# Nanobody substitutions against a Eurotiomycetidae cyclin-dependent kinase

The nanobody covered a patch of helix and loop on a cyclin-dependent kinase from Eurotiomycetidae, where exposed leucines lay among acidic and basic side chains. All structures and binding outcomes here were computed by a model, and none was measured.

Target sequence: MQLLDVIEDSAEKDSDHGMVLEWFPETLWEARENGRLASFGFAGIRKIMKDVLKGIQELHAEGVIHLDIKAQNILLNGRSAKLSDLGSAWPASPPSIGTAQPMPYRSPEILFGLQWSKEVDIWGWGMVYLHMIQACLRPDIWGLYDQLPDESTLNMALYEERVRCDIFHDFRLNSIPYYQQCKDRWPELDPEREETTIRSILEYLQFPEQDIYLLERVLVPDPGARPTAKEILDNGWLDM

Starting nanobody: EVQLVESGGGLVQAGGSLRLSCVASGIRVRFRLLAWYRQPPGNERDWVATIFTDVTNVADSVKGRFTVSRDNAKNTLYLQMNSLEPEDTATYYCWDDRKNIWGQGTLVTVSS

Backbone model:
């Protein structure tokens, strides 16, 4: 029932619809922007992301890719969450080629122009997870792969190239056999970043070890080696 | 120890051309997102152009007239300014995104 979907009108929120009918679902993005992630804590974020992953599992079981996993499409009801907005949904078979997914959460196979399928939703989920933990730790700074607010500095082509280069280095795609097939599209390897790994970045950002452990096992650049939603849920990584 | 030093500014008549240089030290321009900004007299700094790898973006107000480029061997960023107009009069600065470092600027004056 739609009324139950907006059960708890925030006590501090004012609405022009009156108190009984002023139920608006808060998105995970709005919770981030309003500084509420710290009050959820890491356990609250993990619960929210677990609910989202169950939604992904249901879509994938029906052969459907969401393609638009982002904080704006995650609806909150207390500490419960639902994945919304199927406007970009796509059949999982046959594999596709072409641009998809929002840029901060775009999978490396899409960034590098390779075939893709439902595994891209797992990458997107992992990236939202990463950015929400980061925002909980440091709400005063932008997420690791977010576009900076000065849009005059970066058009989409520059932003895409920056993210593509950062993902290449941070996830060491040059060391992954799957990415040899697109070697003609590799950015130049920056010798100053030879020691950089996603783990070293998350450690520097002071992520809890539990979340680093999860993210290393979820954000696997080879889509064939990336875990499914079911595997992540069954492994108990979100319940540690 | 990171320094950006602009040069090439001066007085030029409207319709003319000028090429600005920004020599970098302490970073390698090859691997950096770098930009040109300008500050007209009495106004705030405005973004002009950005380059990263082979990808560029140029502000609408100068699109088609200005081109940003780099020479990795000379560790230098360039701004080629063509069809200059009096409204292009400003102090031009180069900027390194990662360190948030500015050069000291080079003045361009475009006369009618």
């Amino acid at each position: 029932m739609q009324l139950l979907d907006v059960i708890e009108d925030s006590a501090e929120k004012d609405s022009d619809h009156g108190m009984v009918l002023e139920w608006f679902p808060e998105t995970l993005w709005e919770a981030r922007e309003n500084g509420r992630l710290a009050s959820f804590g890491f356990a609250g974020i993990r619960k929210i992301m677990k609910d989202v992953l169950k939604g992904i599992q249901e879509l994938h079981a029906e052969g459907v890719i969401h393609l638009d996993i982002k904080a704006q499409n995650i609806l909150l009801n207390g500490r419960s969450a639902k994945l919304s907005d199927l406007g970009s949904a796509w059949p999982a078979s046959p594999p596709s080629i072409g641009t998809a997914q929002p840029m901060p959460y775009r999978s490396p196979e899409i960034l590098f122009g390779l075939q893709w399928s439902k595994e891209v939703d797992i990458w997107g989920w992992g990236m939202v997870y990463l950015h929400m933990i980061q925002a909980c730790l440091r709400p005063d700074i932008w997420g690791l792969y977010d576009q900076l607010p000065d849009e005059s500095t970066l058009n989409m082509a520059l932003y895409e190239e920056r993210v593509r280069c950062d993902i290449f280095h941070d996830f060491r795609l040059n060391s992954i056999p799957y990415y040899q097939q697109c070697k003609d599209r590799w950015p130049e390897l920056d010798p100053e970043r030879e020691e950089t790994t996603i783990r070293s970045i998350l450690e520097y950002l002071q992520f809890p070890e539990q979340d680093i452990y999860l993210l290393e096992r979820v954000l696997v650049p080879d889509p064939g080696a990336r875990p499914t939603a079911k595997e992540i849920l069954d492994n108990g990584w979100l319940d540690m | 120890e990171v320094q950006l030093v602009e040069s090439g500014g001066g007085l030029v008549q409207a319709g003319g051309s000028l090429r600005l240089s920004c020599v970098a030290s302490g970073i390698r321009v090859r691997f950096r997102l770098l930009a040109w900004y300008r500050q007209p007299p009495g106004n705030e700094r405005d973004w002009v152009a950005t380059i990263f790898t082979d990808v560029t973006n140029v502000a609408d107000s100068v699109k088609g007239r200005f081109t940003v480029s780099r020479d990795n061997a000379k560790n230098t960023l360039y701004l080629q300014m063509n069809s200059l107009e009096p409204e292009d009069t400003a102090t031009y600065y180069c900027w390194d995104d990662r360190k948030n470092i500015w050069g000291q600027g080079t003045l361009v004056t475009v006369s009618s």

Numbering runs sequentially along each chain, without an antibody numbering scheme. At the start, the binder's CDR2 lay against the target's helical stretch from Ala157 to Cys165, and CDR1 reached Leu154 and the loop from Glu188 to Pro191. CDR3 sat near the target's Arg162 and Arg193, while framework residue Trp47 met its Thr153. Each candidate carried one binder substitution and was compared with the working design, the best found up to that point.

## V55Q

Predicted affinity decreased with V55Q in CDR2. Valine had rested against the target's Ala157, Leu158 and Glu161, whereas the glutamine candidate could not be placed reliably. A polar amide was probably a poor cover for the nonpolar alanine and leucine, so the substitution was dropped.

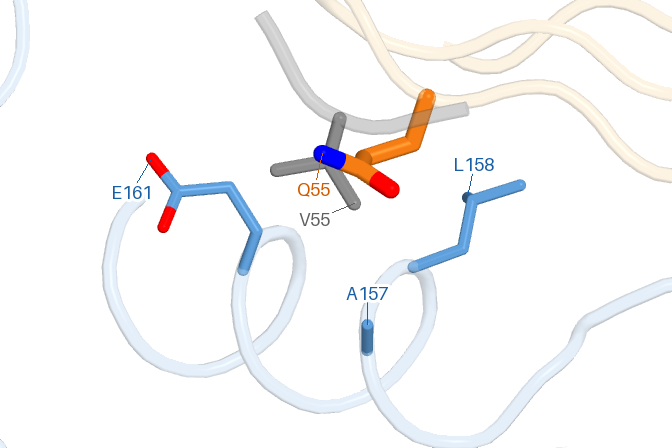
V55Q beside the target's Ala157, Leu158 and Glu161, with the old side chain gray, the new one orange and target residues blue. Here and below, any dashes link polar atoms that lie close in one sampled model; only those that persist from model to model count as bonds in the text.

## W95F

The W95F candidate, altered in CDR3, ranked far lower and was discarded. Trp95 had made no consistent contact with the target, yet with phenylalanine the binding mode became uncertain. The contacts did not explain this, although the larger indole ring may have supported the binder's own structure.

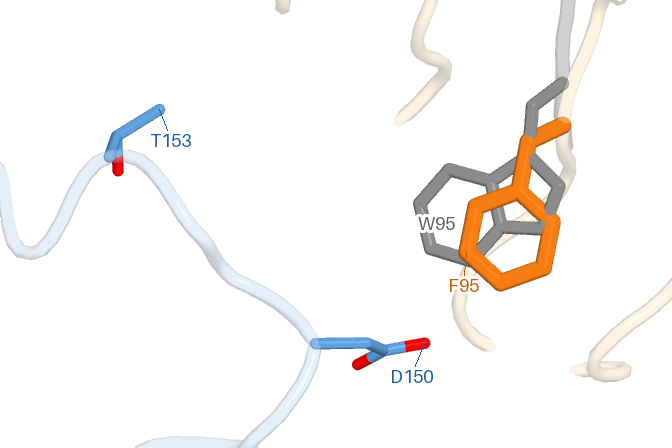
W95F with the target's Asp150 and Thr153.

## D97Q

D97Q, also in CDR3, lowered predicted affinity. Aspartate had formed a salt bridge with the target's Arg162, and the variant yielded no dependable pose. Glutamine can form hydrogen bonds but carries no charge, so losing the ion pair was a likely cause. Asp97 stayed.

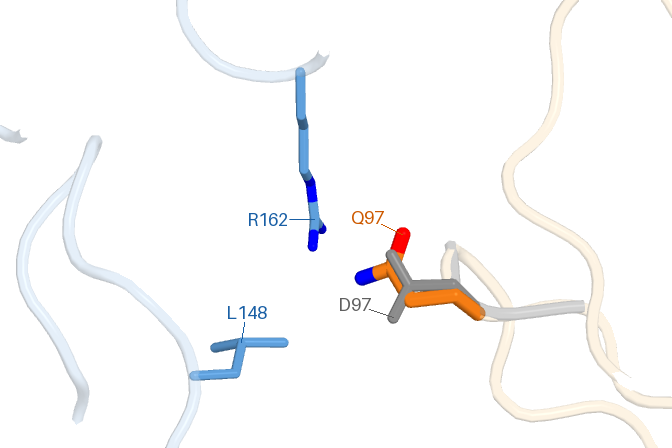
D97Q laid onto the earlier design's pose, near the target's Leu148 and Arg162.

## L33G

With L33G in CDR1, predicted affinity fell sharply. Leu33 had nestled against the target's Leu154, and the glycine candidate had no well-defined position on the kinase. Deleting the side chain presumably removed a hydrophobic contact and may also have loosened the backbone. Leucine was retained.

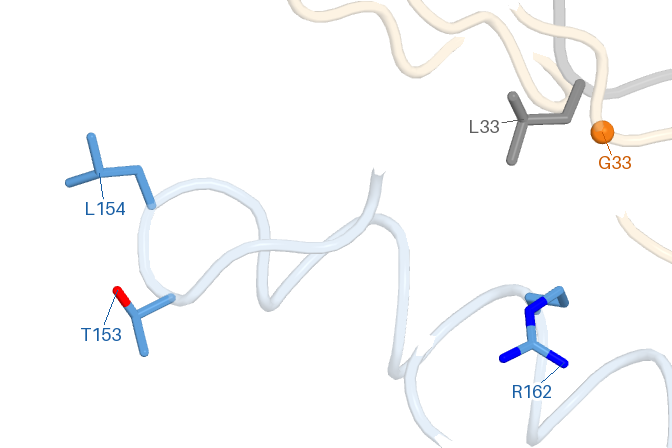
L33G among the target's Thr153, Leu154 and Arg162.

## F31W

F31W in CDR1 ranked far below the working design and was rejected. The phenyl ring had lain along the target's Glu188, Leu189, Asp190 and Pro191, but the model could not settle on a complex with tryptophan. Both residues are aromatic, which suggested that this loop was sensitive to ring size or shape.

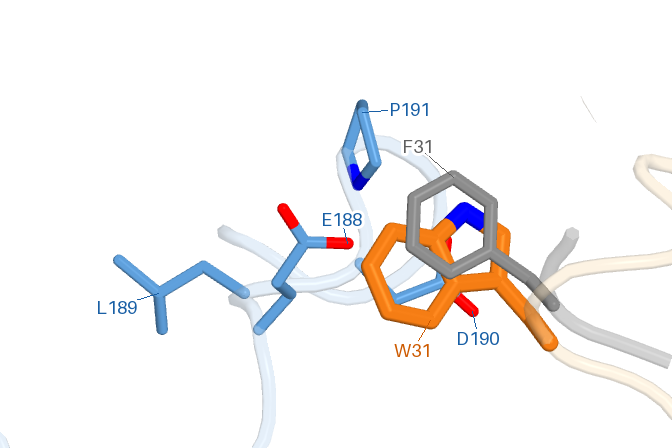
F31W at the target loop of Glu188, Leu189, Asp190 and Pro191.

## T53A

The ranking was essentially unchanged by T53A in CDR2. Threonine had only grazed the target's Glu161 and Cys165, and alanine sat against Glu161. The hydroxyl and branching therefore seemed dispensable in this design. With nothing gained, Thr53 remained.

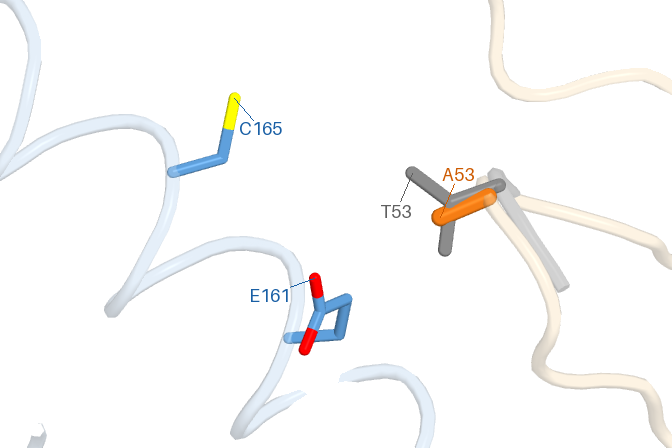
T53A next to the target's Glu161 and Cys165.

## T53F

At the same position, T53F caused a large decrease in predicted affinity. Threonine's light contact with the target's Glu161 and Cys165 gave way to an unresolved binding mode. Since alanine had been tolerated, the likeliest reading was too little room for a ring. The candidate was set aside.

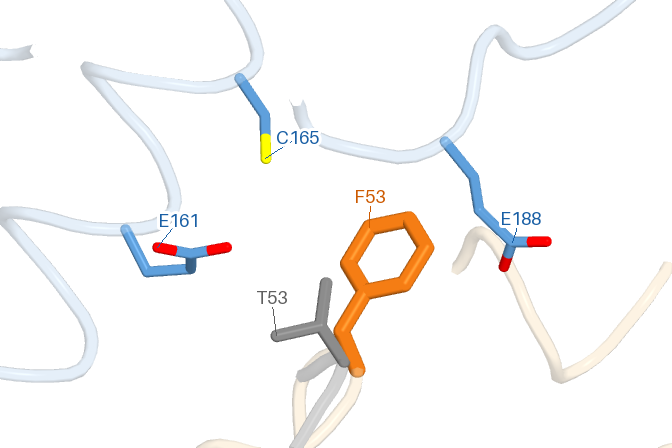
T53F overlaid on the earlier design's pose, with the target's Glu161, Cys165 and Glu188.

## L33V

L33V in CDR1 ranked lower and was not kept. Leucine had reached the target's Leu154, while the valine candidate lacked a trustworthy pose. The loss was smaller than with glycine, consistent with a site that needed nonpolar bulk and got only part of it from the shorter valine.

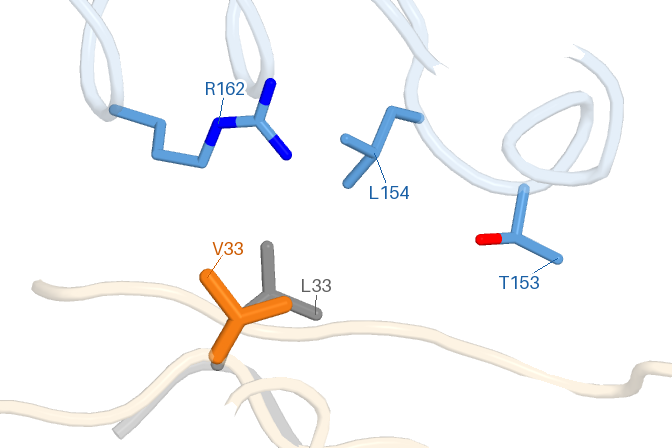
L33V with the target's Thr153, Leu154 and Arg162.

## F52I

Predicted affinity went down when F52I was made in CDR2. Phe52 had spread across the target's Glu161, Arg162 and Cys165, and no clear arrangement emerged for isoleucine. A flat ring can lie along the aliphatic stems of charged residues, which a branched chain probably did less well. Phenylalanine was kept.

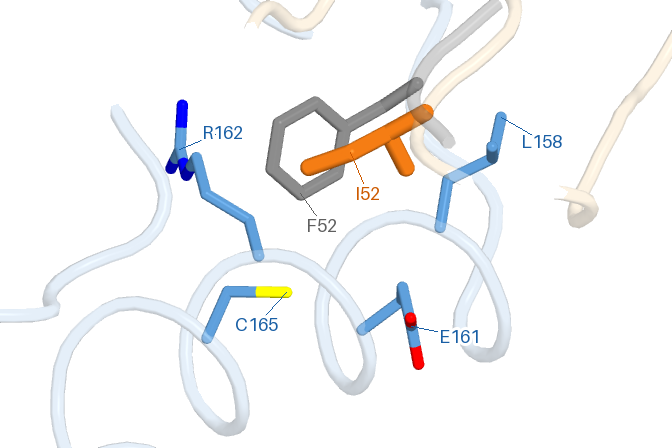
F52I facing the target's Leu158, Glu161, Arg162 and Cys165.

## T50I

The T50I candidate in CDR2 ranked about level with the working design. Threonine had pressed against the target's Leu158, whereas isoleucine merely brushed Thr153 and Leu158. Elsewhere, the binder's Trp95 picked up contact with the target's Pro149. These changes may have offset each other, and the substitution was not adopted.

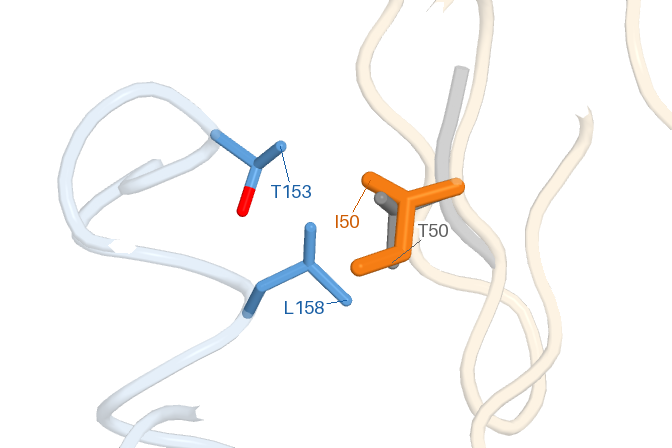
T50I near the target's Thr153 and Leu158.

## R98F

R98F in CDR3 brought a steep drop in predicted affinity and was abandoned. Arg98 had sat close to the target's Arg193, an apparently repulsive pairing, but replacing it left the complex poorly defined. The starting contacts did not account for this. Arginine may have offered a favorable interaction, perhaps with the target's nearby Asp166, that phenylalanine could not.

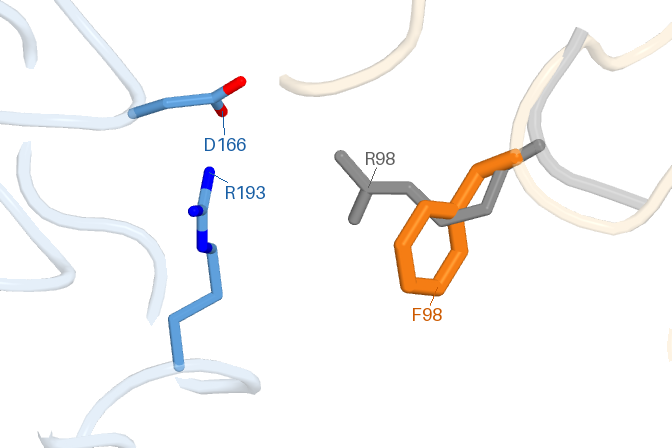
R98F with the target's Asp166 and Arg193.

## T56F

Predicted affinity increased with T56F in CDR2, and this candidate became the working design. Threonine and phenylalanine alike only skimmed the target's Asn155 and Leu158, and the salt bridge from the binder's Asp97 to the target's Arg162 disappeared. The contacts thus gave no explanation for the gain, though an effect on the shape of CDR2 was possible.

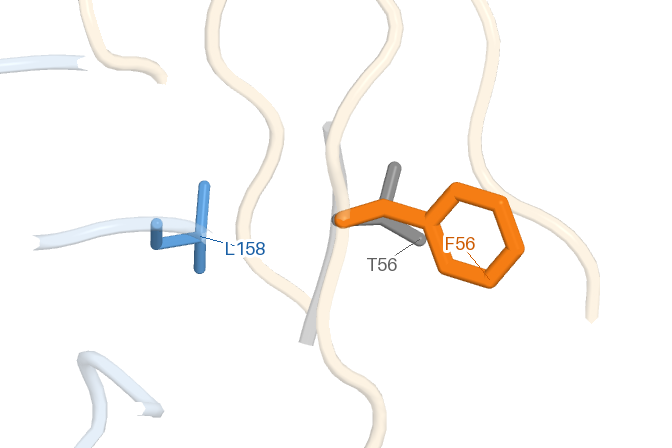
T56F beside the target's Leu158.

## T53W

Added to the design carrying Phe56, T53W ranked much lower. In that background, Thr53 lay against the target's Glu161 and hydrogen-bonded to it, while the tryptophan variant could not be positioned with confidence. Both large rings had now fared badly where alanine had been neutral, pointing to crowding more than to the missing hydroxyl. Threonine stayed.

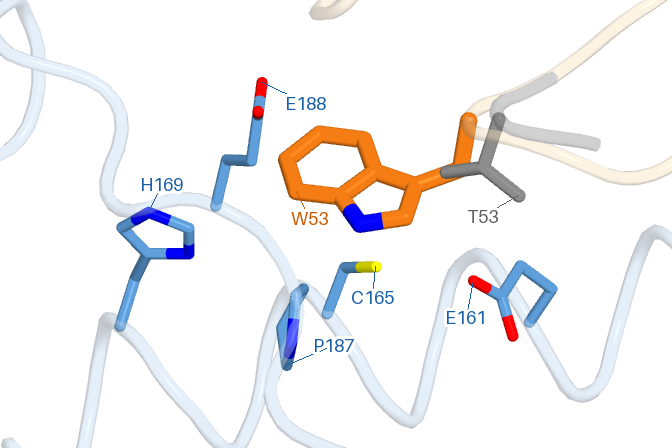
T53W superimposed on the earlier design's pose, with the target's Glu161, Cys165, His169, Pro187 and Glu188.

## V55L

V55L in CDR2 raised predicted affinity and joined T56F in the working design. Leucine touched the same target residues as valine: Ala157, Leu158 and Glu161. Given the earlier loss with glutamine, a longer side chain seemed to suit this patch provided it was nonpolar.

Contacts also shifted elsewhere. The binder's Asp97 regained its salt bridge with the target's Arg162, its Leu33 came against that same arginine, and its Arg98 met the target's Arg193. Meanwhile, the binder's Phe31 lost the target's Leu189, and Thr53 lost both its packing and its hydrogen bond with Glu161. The gain may therefore have partly reflected a reseating of the interface.

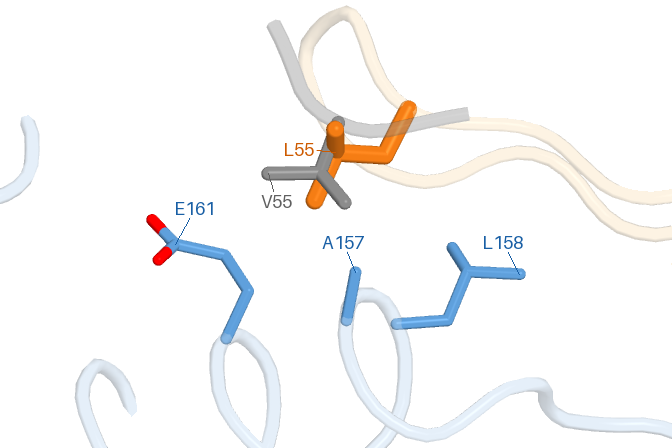
V55L against the target's Ala157, Leu158 and Glu161.

## N57D

The N57D candidate in CDR2 ranked far higher and was carried forward. Asparagine had simply rested on the target's Asn155, whereas aspartate kept that contact and added a hydrogen bond. The binder's framework Tyr37 also gained a hydrogen bond to the target's Thr153. A carboxylate is a strong acceptor of much the same size as the amide it replaced, so it plausibly improved the polar pairing without crowding the site.

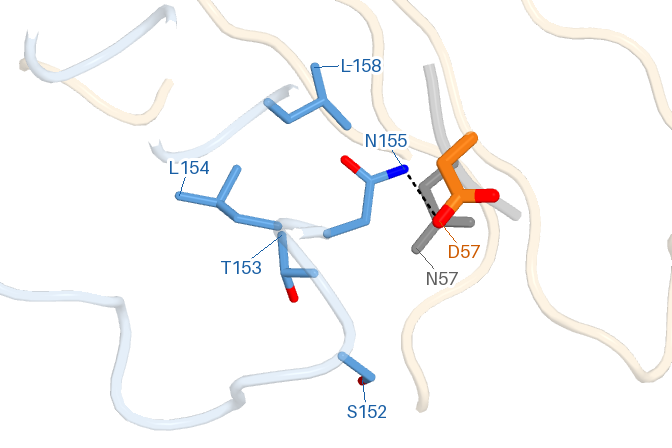
N57D with the target's Ser152, Thr153, Leu154, Asn155 and Leu158.

## The resulting design

The best design combined V55L, T56F and N57D, all adjacent in CDR2. It ranked far higher than the starting nanobody, and its interface was predicted with confidence.

Final nanobody: EVQLVESGGGLVQAGGSLRLSCVASGIRVRFRLLAWYRQPPGNERDWVATIFTDLFDVADSVKGRFTVSRDNAKNTLYLQMNSLEPEDTATYYCWDDRKNIWGQGTLVTVSS

In this model, salt bridges joined the binder's Arg30, Arg32, Asp97 and Arg98 to the target's Glu188, Glu192, Arg162 and Asp166, respectively. The binder's Trp95 rested on the target's Leu148, and its Thr50 hydrogen-bonded to the backbone of the target's Thr153. The contacts of Trp95 and Arg98 offered a possible reason, in hindsight, why replacing them had been costly.

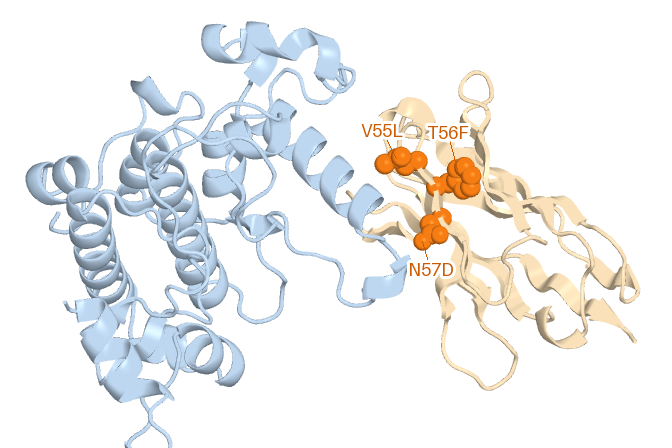
The whole final complex, with the target pale blue, the binder pale orange and the side chains that differ from the start as orange spheres.

## What this target wants from a binder

The predictions favored nonpolar side chains of the right shape over the target's central patch. On the binder, that meant leucine at 55 over Ala157 and Leu158, phenylalanine at 52 across Glu161, Arg162 and Cys165, and leucine at 33 against Leu154. They also favored phenylalanine at 31 along the Glu188 loop, tryptophan at 95 and, for unclear reasons, phenylalanine at 56.

Among polar positions, the model preferred aspartate at 57 facing the target's Asn155, aspartate at 97 near Arg162, and arginine at 98 despite the neighboring Arg193. Binder positions 30, 32, 37 and 47 made contacts but were never varied.

The predictions argued against large rings at binder position 53, tryptophan at 31, smaller residues at 33 or 95, isoleucine at 52, glutamine at 55 or 97, and phenylalanine at 98. Alanine at 53 and isoleucine at 50 were tolerated in the starting design but brought no predicted benefit.